# A helical minibinder on Klebsiella D-3-phosphoglycerate dehydrogenase

The surface covered by this binder on Klebsiella D-3-phosphoglycerate dehydrogenase had three parts: a hydrophobic groove between a helix and a sheet, a neighbouring aromatic patch with a polar rim, and a helical flank. The 94-residue minibinder laid its fifth helix in the groove, its third and fourth over the patch, and its first two beside the flank. All structures and outcomes here are computed predictions, plausible but untested by experiment.

Target sequence: MKCLAIADLFINAAMMDAGLKALKDKGITVEVREWSHESIEKLQEDNLLVEQQGSEAVALPAALLQGAEEVEILIVQFAPVNAAVFDKLPKLKYVGVLRGGIENVNQAEAKARGVEVMNTPGRNARSVAEFTVGMILAEMRNIARSHDALRDKFLAQRES

Starting binder: GLSYEEIVELAKILFELAKDKGKEGEQFFKEAVEALGIDNPNIVELAMEYVKKIFETDDEKEREKYIRTLAWIIKQAEGISFEELFEQLERKLL

Predicted starting complex, target first:
Amino acid sequence: MKCLAIADLFINAAMMDAGLKALKDKGITVEVREWSHESIEKLQEDNLLVEQQGSEAVALPAALLQGAEEVEILIVQFAPVNAAVFDKLPKLKYVGVLRGGIENVNQAEAKARGVEVMNTPGRNARSVAEFTVGMILAEMRNIARSHDALRDKFLAQRES
Amino acid sequence: GLSYEEIVELAKILFELAKDKGKEGEQFFKEAVEALGIDNPNIVELAMEYVKKIFETDDEKEREKYIRTLAWIIKQAEGISFEELFEQLERKLL
């Protein structure tokens, strides 16, 4: 069984390789390729376009799929998985998305081709608690004392 | 949880508190971001690059853009779980 992972500036090739070790340990061949952007801001722009217009609004460079006809598992974070991508991967069975959102996958095309899509939900509650700790540290150094509204907002969210 | 726009507003407030404190203010902003507990070193490095950009620029429009990108980095970091993805795939590959 063959897996292709499309890294980006957010999940780079080293992170994809290390994070997918469990698949390799199960005997799955894992290849990592990179969808390049000039900056994280350019990646963010593509993501916003996909969120606004859907998975067909941004094209994955065809070179990233060259020679990938035997791929059965595709792992992405932001890379679009649209009709052109499905056309290049005739043996694809699974798409894994390392995000809470899946708007970068053309789900109608996935369904029509019998491709199963799975993703990883966000963990918002932990991030709120940890940001609250950062604001408490700022308060301890008297940085936030003139901005009681910010402190009160964090404390109220924690209590509710 | 905090929405993307709520993270943007908190980052703006934190910058306003820190902007006239020189290197000490930038350091406190970095410590607040570290307290988020993002466990991916690449993502932490990206976030810290944007904290530096926020404090280096004198252009208000450019700073707003960097703050929004920092908030986006923070928000997107929450969804990365290779373990959760592997558990789902393993159930299918039996």
């Amino acid at each position: 069984m063959k897996c292709l992972a499309i890294a980006d500036l957010f999940i780079n090739a080293a992170m994809m390789d290390a994070g997918l070790k469990a698949l390799k340990d199960k005997g799955i061949t894992v290849e990592v390729r990179e969808w390049s952007h000039e900056s994280i801001e350019k990646l963010q722009e593509d993501n916003l376009l996909v969120e606004q217009q859907g998975s067909e609004a941004v094209a994955l460079p065809a070179a990233l799929l060259q020679g990938a006809e035997e791929v059965e598992i595709l792992i992405v974070q932001f890379a679009p998985v649209n009709a052109a991508v499905f056309d290049k991967l005739p043996k694809l069975k699974y798409v894994g998305v390392l995000r809470g959102g899946i708007e970068n996958v053309n789900q109608a095309e996935a369904k029509a081709r019998g491709v199963e899509v799975m993703n990883t939900p966000g963990r918002n509650a932990r991030s709120v608690a940890e940001f609250t700790v950062g604001m408490i540290l700022a308060e301890m150094r008297n940085i936030a004392r003139s901005h009681d509204a910010l402190r009160d907002k964090f404390l109220a969210q924690r209590e509710s | 949880g905090l929405s993307y726009e709520e993270i943007v507003e908190l980052a703006k407030i934190l910058f306003e508190l820190a902007k006239d404190k020189g290197k000490e203010g930038e350091q406190f902003f970095k410590e607040a971001v570290e307290a988020l507990g993002i466990d991916n070193p690449n993502i932490v490095e990206l976030a810290m690059e944007y904290v530096k950009k926020i404090f280096e620029t004198d252009d208000e429009k450019e700073r707003e853009k960097y703050i929004r990108t920092l908030a986006w980095i923070i928000k997107q970091a929450e969804g990365i779980s290779f373990e959760e993805l592997f558990e789902q795939l393993e159930r299918k590959l039996l």

Each step made one or two changes to the working design, meaning the best binder up to that point.

## The groove, the patch and the flank

Step 1 was F82->Q + E84->F, both in helix 5. F82 had sat in the groove against target M16, G19, L20 and L98, while E84 lay on target T120 and P121. The binder bearing this pair was predicted to engage the target far less tightly than the working design. Q82 kept only target L98, F84 met target T120 and R123, and binder F86 lost target A22 and K26. A polar amide probably filled the greasy groove poorly, although the two changes were not separated.

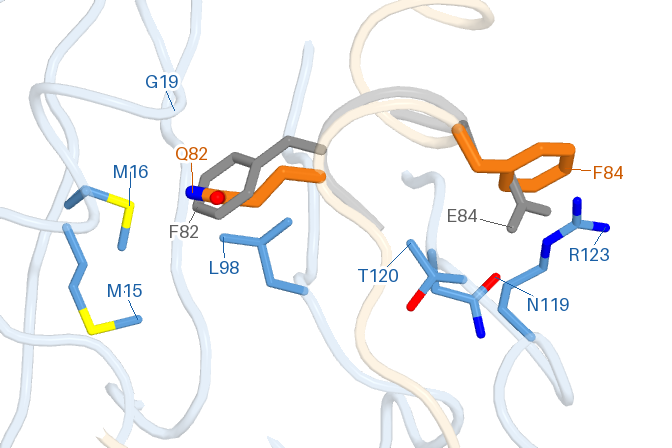
F82->Q + E84->F near target M16, G19, L98, T120 and R123, with old side chains gray, new ones orange and target residues blue. Only one of the repeated predictions is pictured each time, with dashes for its possible hydrogen bonds; the text goes by what most predictions agree on, which may be fewer bonds.

Step 2, L17->S, replaced a helix 1 leucine that touched target I143 on the flank. Predicted binding stayed about level. Serine still reached the same residue, suggesting that leucine's bulk added little there.

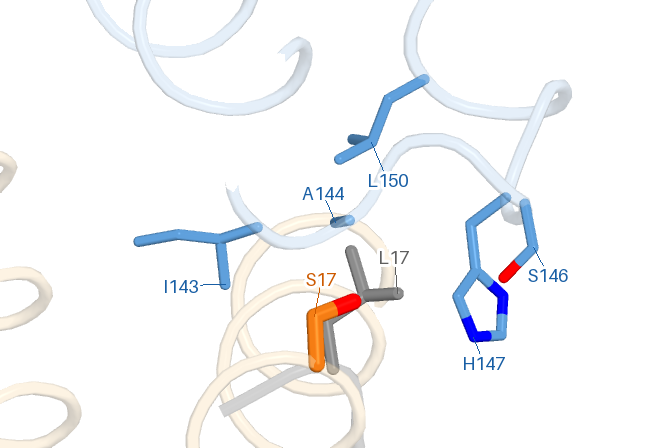
L17->S beside target I143, H147 and L150.

Step 3 was W72->F + L85->A. W72 had spanned the patch, touching target F10, I40, L43, Q44, N47 and F78 and hydrogen bonding to N47. L85 had reached target I75, G96, L98 and M118 on the groove floor. For modelled binding, the pair was harmful. F72 lost the hydrogen bond and target L43, A85 touched only target T120, and the binder shifted position. Phenylalanine lacks the indole NH and alanine lacks leucine's reach, so either could have been responsible.

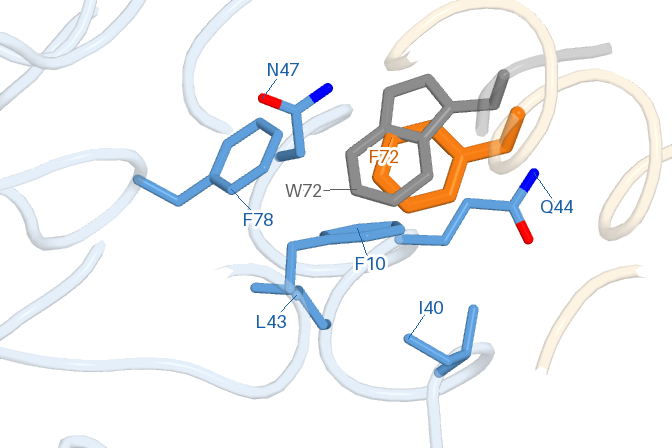
W72->F among target F10, I40, L43, Q44, N47 and F78.

Step 4 was F28->E + I43->T. F28 had leaned on target R141 and I143, and I43 on target F10. This form was predicted to perform on a par with the working design. E28 only grazed target M140, while T43 kept its partner. Binder L17 and K21 picked up flank contacts, which may have offset the missing ring.

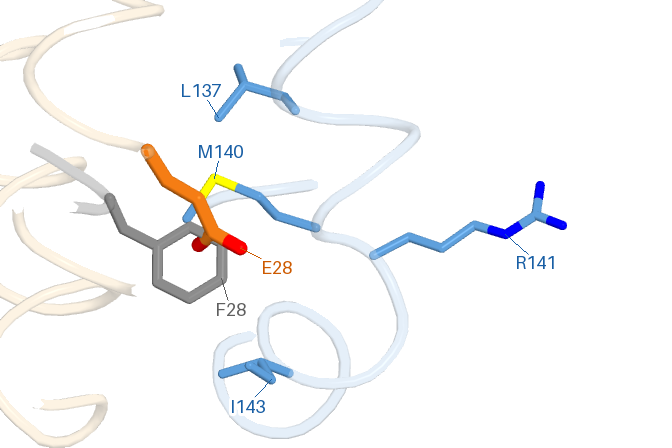
F28->E near target M140, R141 and I143.

Step 5, F28->M + L36->A, replaced the same ring along with a leucine that rested on target F131. Placed in the working design, the pair left computed binding about where it was. M28 retained target I143, and A36 met target T132, making a backbone hydrogen bond. The flank seemed to accommodate quite different side chains.

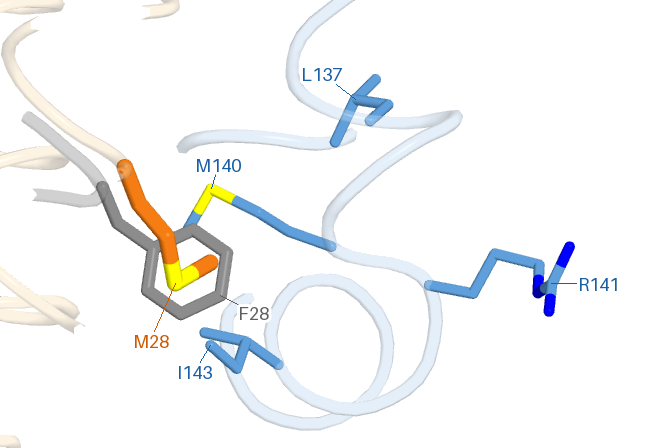
F28->M near target L137, M140, R141 and I143.

## The loops between patch and groove

Step 6, S81->N, fell in the loop before helix 5, where serine touched target T120. It had a neutral influence on predicted binding. Asparagine kept that contact, so either small polar residue apparently served. Elsewhere, binder F82 gained target I11, and binder W72 lost its hydrogen bond to target N47.

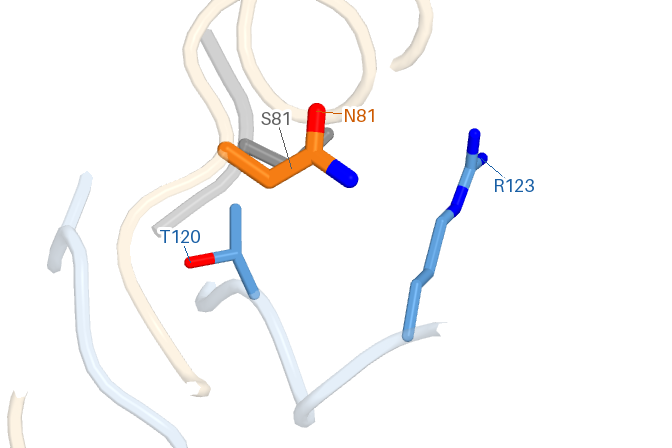
S81->N beside target T120 and R123.

Step 7 was I80->M + L93->M. I80 had covered target F10 and I11, and L93 had closed the end of the groove at target M1, I73 and Y94. This binder was expected to engage about as tightly as the working design, still the starting sequence. M80 kept both partners, and M93 traded target I73 for I28. Flexible methionine presumably supplied comparable hydrophobic cover.

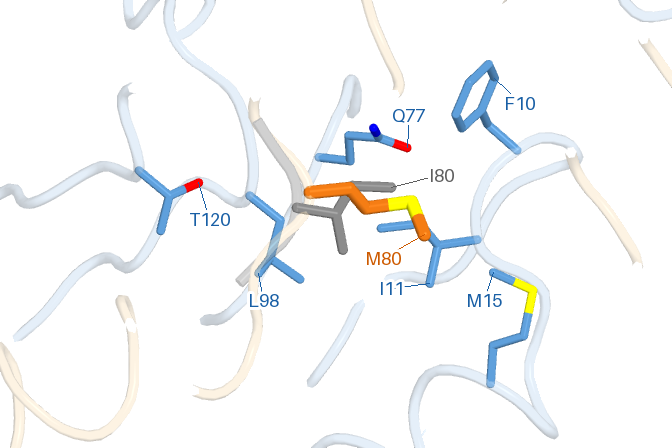
I80->M near target F10, I11 and M15.

Step 8 was K21->R + I80->L. K21 had no consistent partner, while I80 lay against target F10 and I11. Predicted binding rose, and this became the working design. R21 likewise found no lasting contact, and L80 kept only target I11. However, binder E84 gained a hydrogen bond to the backbone of target G122, and binder L85 reached target T120. Helix 5 may have seated better, though neither change could be credited alone.

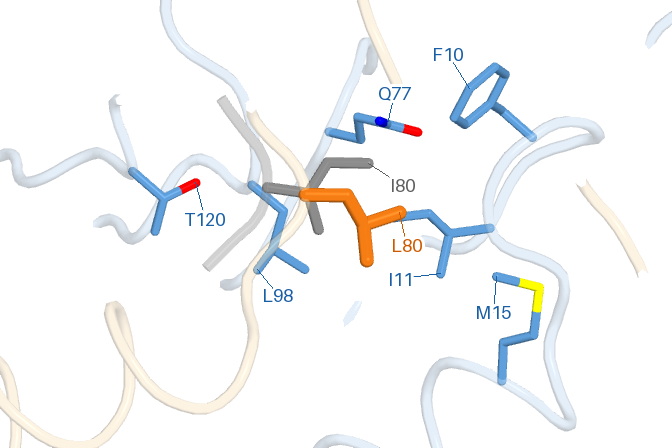
I80->L near target F10, I11, M15 and T120.

Step 9, N40->H, altered a loop residue resting on target M15. For computed binding it was beneficial, and it was carried forward. Histidine stayed on that methionine, binder K65 formed a salt bridge with target E41, and binder W72 regained target F10. The flat ring may have offered methionine a better surface and steadied the neighbouring patch.

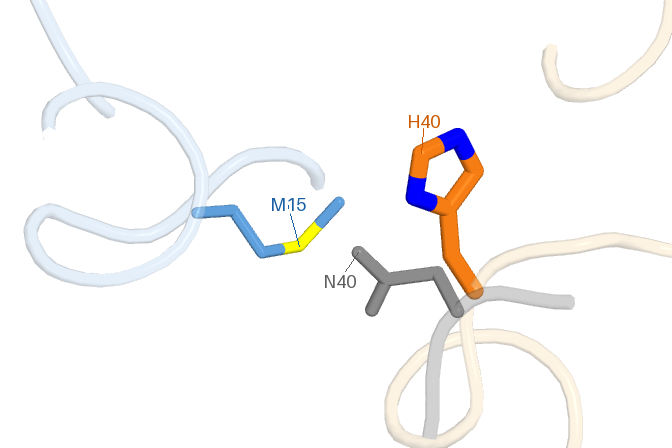
N40->H beside target M15.

## The rims of the groove and patch

Step 10 was L17->I + K92->R. L17 by then touched target H147 and L150, while K92 lay on target Y94 and formed a salt bridge with target E116. In the model this form performed about as well as the working design. I17 moved to target M140, and R92 preserved lysine's interactions, as might be expected of another long, positive side chain.

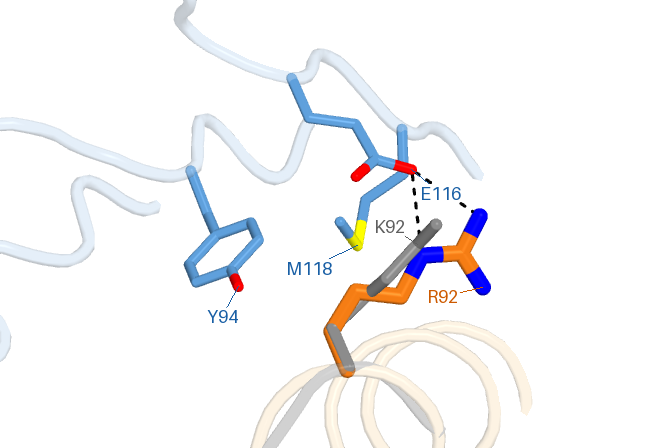
K92->R near target Y94, E116 and M118.

Step 11 was W72->Y + E84->H. W72 had covered the patch from target F10 to F78. E84 had touched target T120, P121 and R123 and bonded to the backbone of target G122. The pair shifted predicted binding very unfavorably. Y72 still hydrogen bonded to target N47 but lost target F10, L43 and F78, and H84 kept only target T120. Polar links to target E41 and Q44 also disappeared. Lost aromatic packing was a plausible cause, but this step and step 1 both removed E84, so that residue may have mattered too.

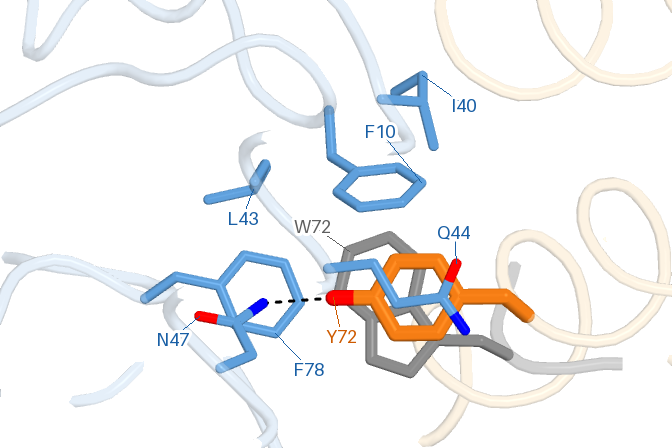
W72->Y among target F10, I40, Q44, N47 and F78.

Step 12, E78->Q, neutralized a glutamate near the end of helix 4 that touched target A125. The change disfavored modelled binding. Q78 merely brushed target G122, and three links went: binder K65 to target E41, binder W72 to target F10, and the hydrogen bond from binder E84 to target G122. Since the two side chains are similar in size, the charge probably helped position this segment, though no salt bridge from E78 explained it.

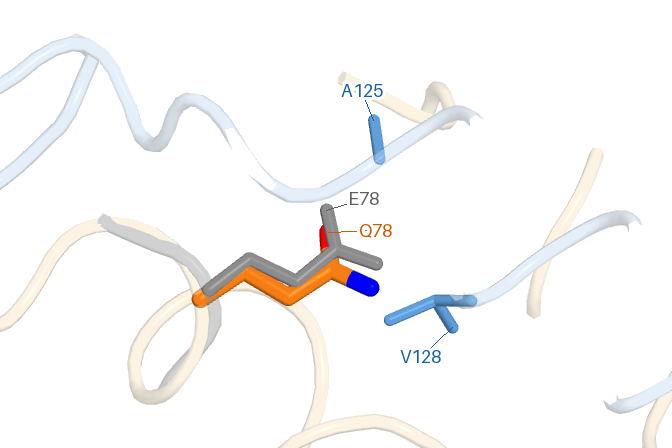
E78->Q near target A125 and V128.

Step 13 was L14->F + F86->I. L14 had scarcely reached target I136, and F86 had lined the groove wall at target A22, L23 and K26. The resulting binder was predicted to hold about as tightly as the working design. F14 settled against target I136, while I86 lost only target K26. A small gain may have cancelled a small loss, or neither mattered much.

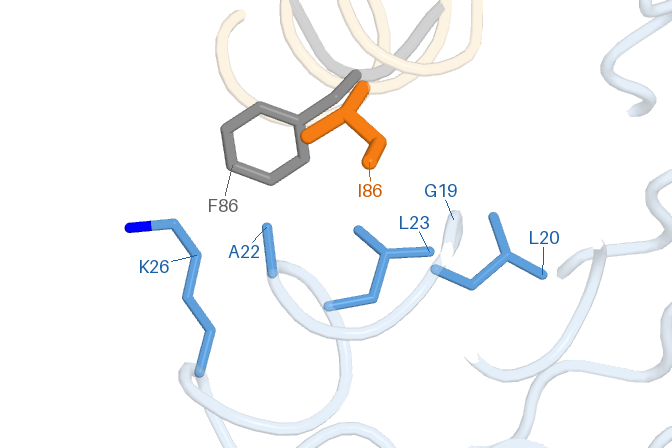
F86->I beside target A22, L23 and K26.

## Across the flank, the patch and the groove's end

Step 14, L10->D, put a charge in helix 1, where leucine had only skimmed target Q157. Computed binding held roughly level. D10 lay against target F131 and M135, and binder F28 and E78 gained flank contacts, while the salt bridge to target E41 lapsed. The flank apparently absorbed the charge by rearranging.

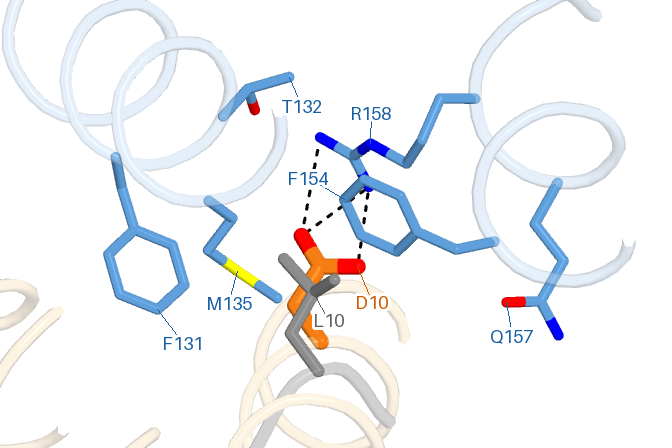
L10->D near target F131, M135 and Q157.

Step 15 applied W72->F + L85->A to the current working design. W72 still spanned the patch, and L85 touched target T120 as well as the groove floor. The pair was again harmful to predicted binding. F72 lost target L43 and the bond to target N47, A85 kept only target T120, and the binder shifted, taking its H40 off target M15. The intervening improvements evidently could not compensate for shrinking both residues.

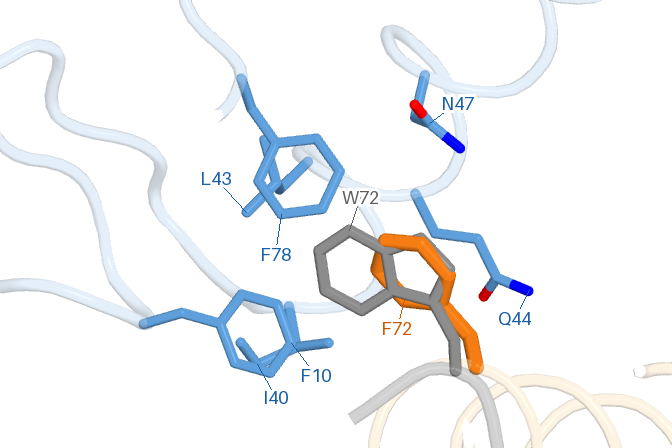
W72->F with target F10, L43, N47 and F78.

Step 16 was L36->V + Q76->E. L36 had rested on target V128 and T132, and Q76 on target F10 and F78. This form was predicted to perform better and became the working design. V36 kept only a light touch on its partners. E76 held both aromatic contacts and added a salt bridge to target R99, despite lying near the like charge of target E51. The new bridge plausibly outweighed that repulsion and the loss of binder K65's bridge to target E41, although valine's share was unknown.

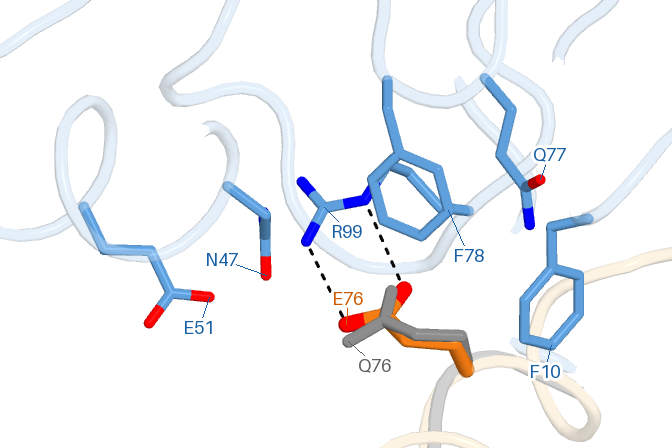
Q76->E among target F10, E51, F78 and R99.

Step 17 was L17->I + E87->D. L17 had touched target M140 and L150, and E87 had formed a salt bridge with target R123. The pair left modelled binding essentially where it was. I17 moved to target I143, and the shorter D87 had no regular partner, suggesting that this bridge contributed little.

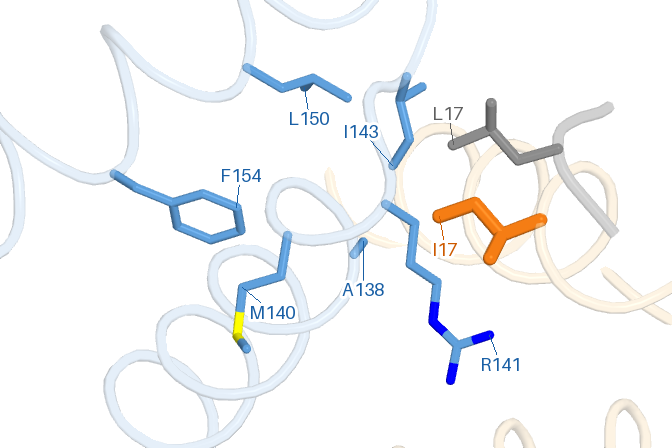
L17->I near target M140, I143 and L150.

Step 18 was F28->L + L93->I. F28 had contacted target M140 and I143, and L93 target M1, I73 and Y94. Their influence on predicted binding was neutral. L28 kept target I143 and I93 kept all of leucine's partners, so hydrophobic character seemed sufficient at the groove's end.

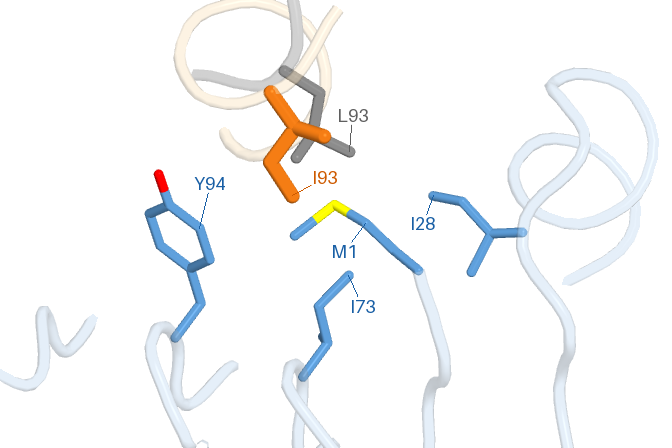
L93->I near target M1, I28, I73 and Y94.

## The whole interface

The best design came from step 16 and carried K21->R + L36->V + N40->H + Q76->E + I80->L. It was predicted to bind far better than the start, with a confidently modelled interface.

Final binder: GLSYEEIVELAKILFELAKDRGKEGEQFFKEAVEAVGIDHPNIVELAMEYVKKIFETDDEKEREKYIRTLAWIIKEAEGLSFEELFEQLERKLL

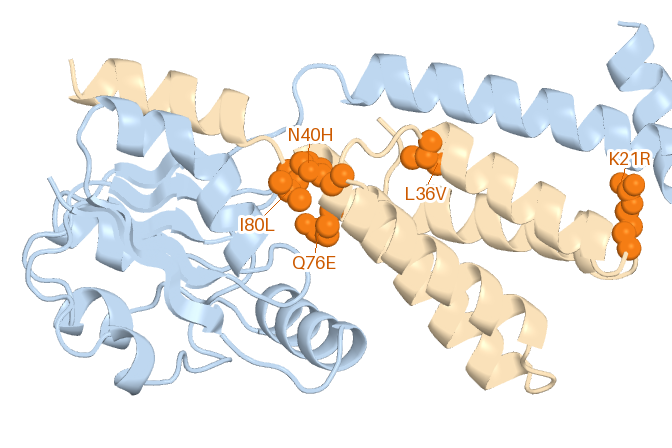
The final complex, with the target pale blue, the binder pale orange and side chains that differ from the start as orange spheres.

The predictions favored a binder anchored in both groove and patch. In the groove, that meant large hydrophobic side chains at binder positions 82 and 85, continued by 86, 89 and 93, with some freedom of shape at 86 and 93. On the patch, it meant tryptophan at 72, which combined broad packing with a hydrogen bond to target N47. The evidence for 72, 82 and 85 came entirely from paired changes.

Around these anchors, the predictions favored histidine at binder position 40 against target M15 and glutamate at 78, each supported by a single change. Paired changes also pointed to glutamate at 76 facing target R99, glutamate at 84 beside the backbone of target G122, and leucine at 80. Either lysine or arginine at 92 suited target E116. Binder positions 10, 17 and 28 on the flank tolerated varied chemistry with no predicted gain. The changes to avoid, by these predictions, were shrinking the central anchors, making them polar, and giving up the glutamate at 78 or, less certainly, at 84.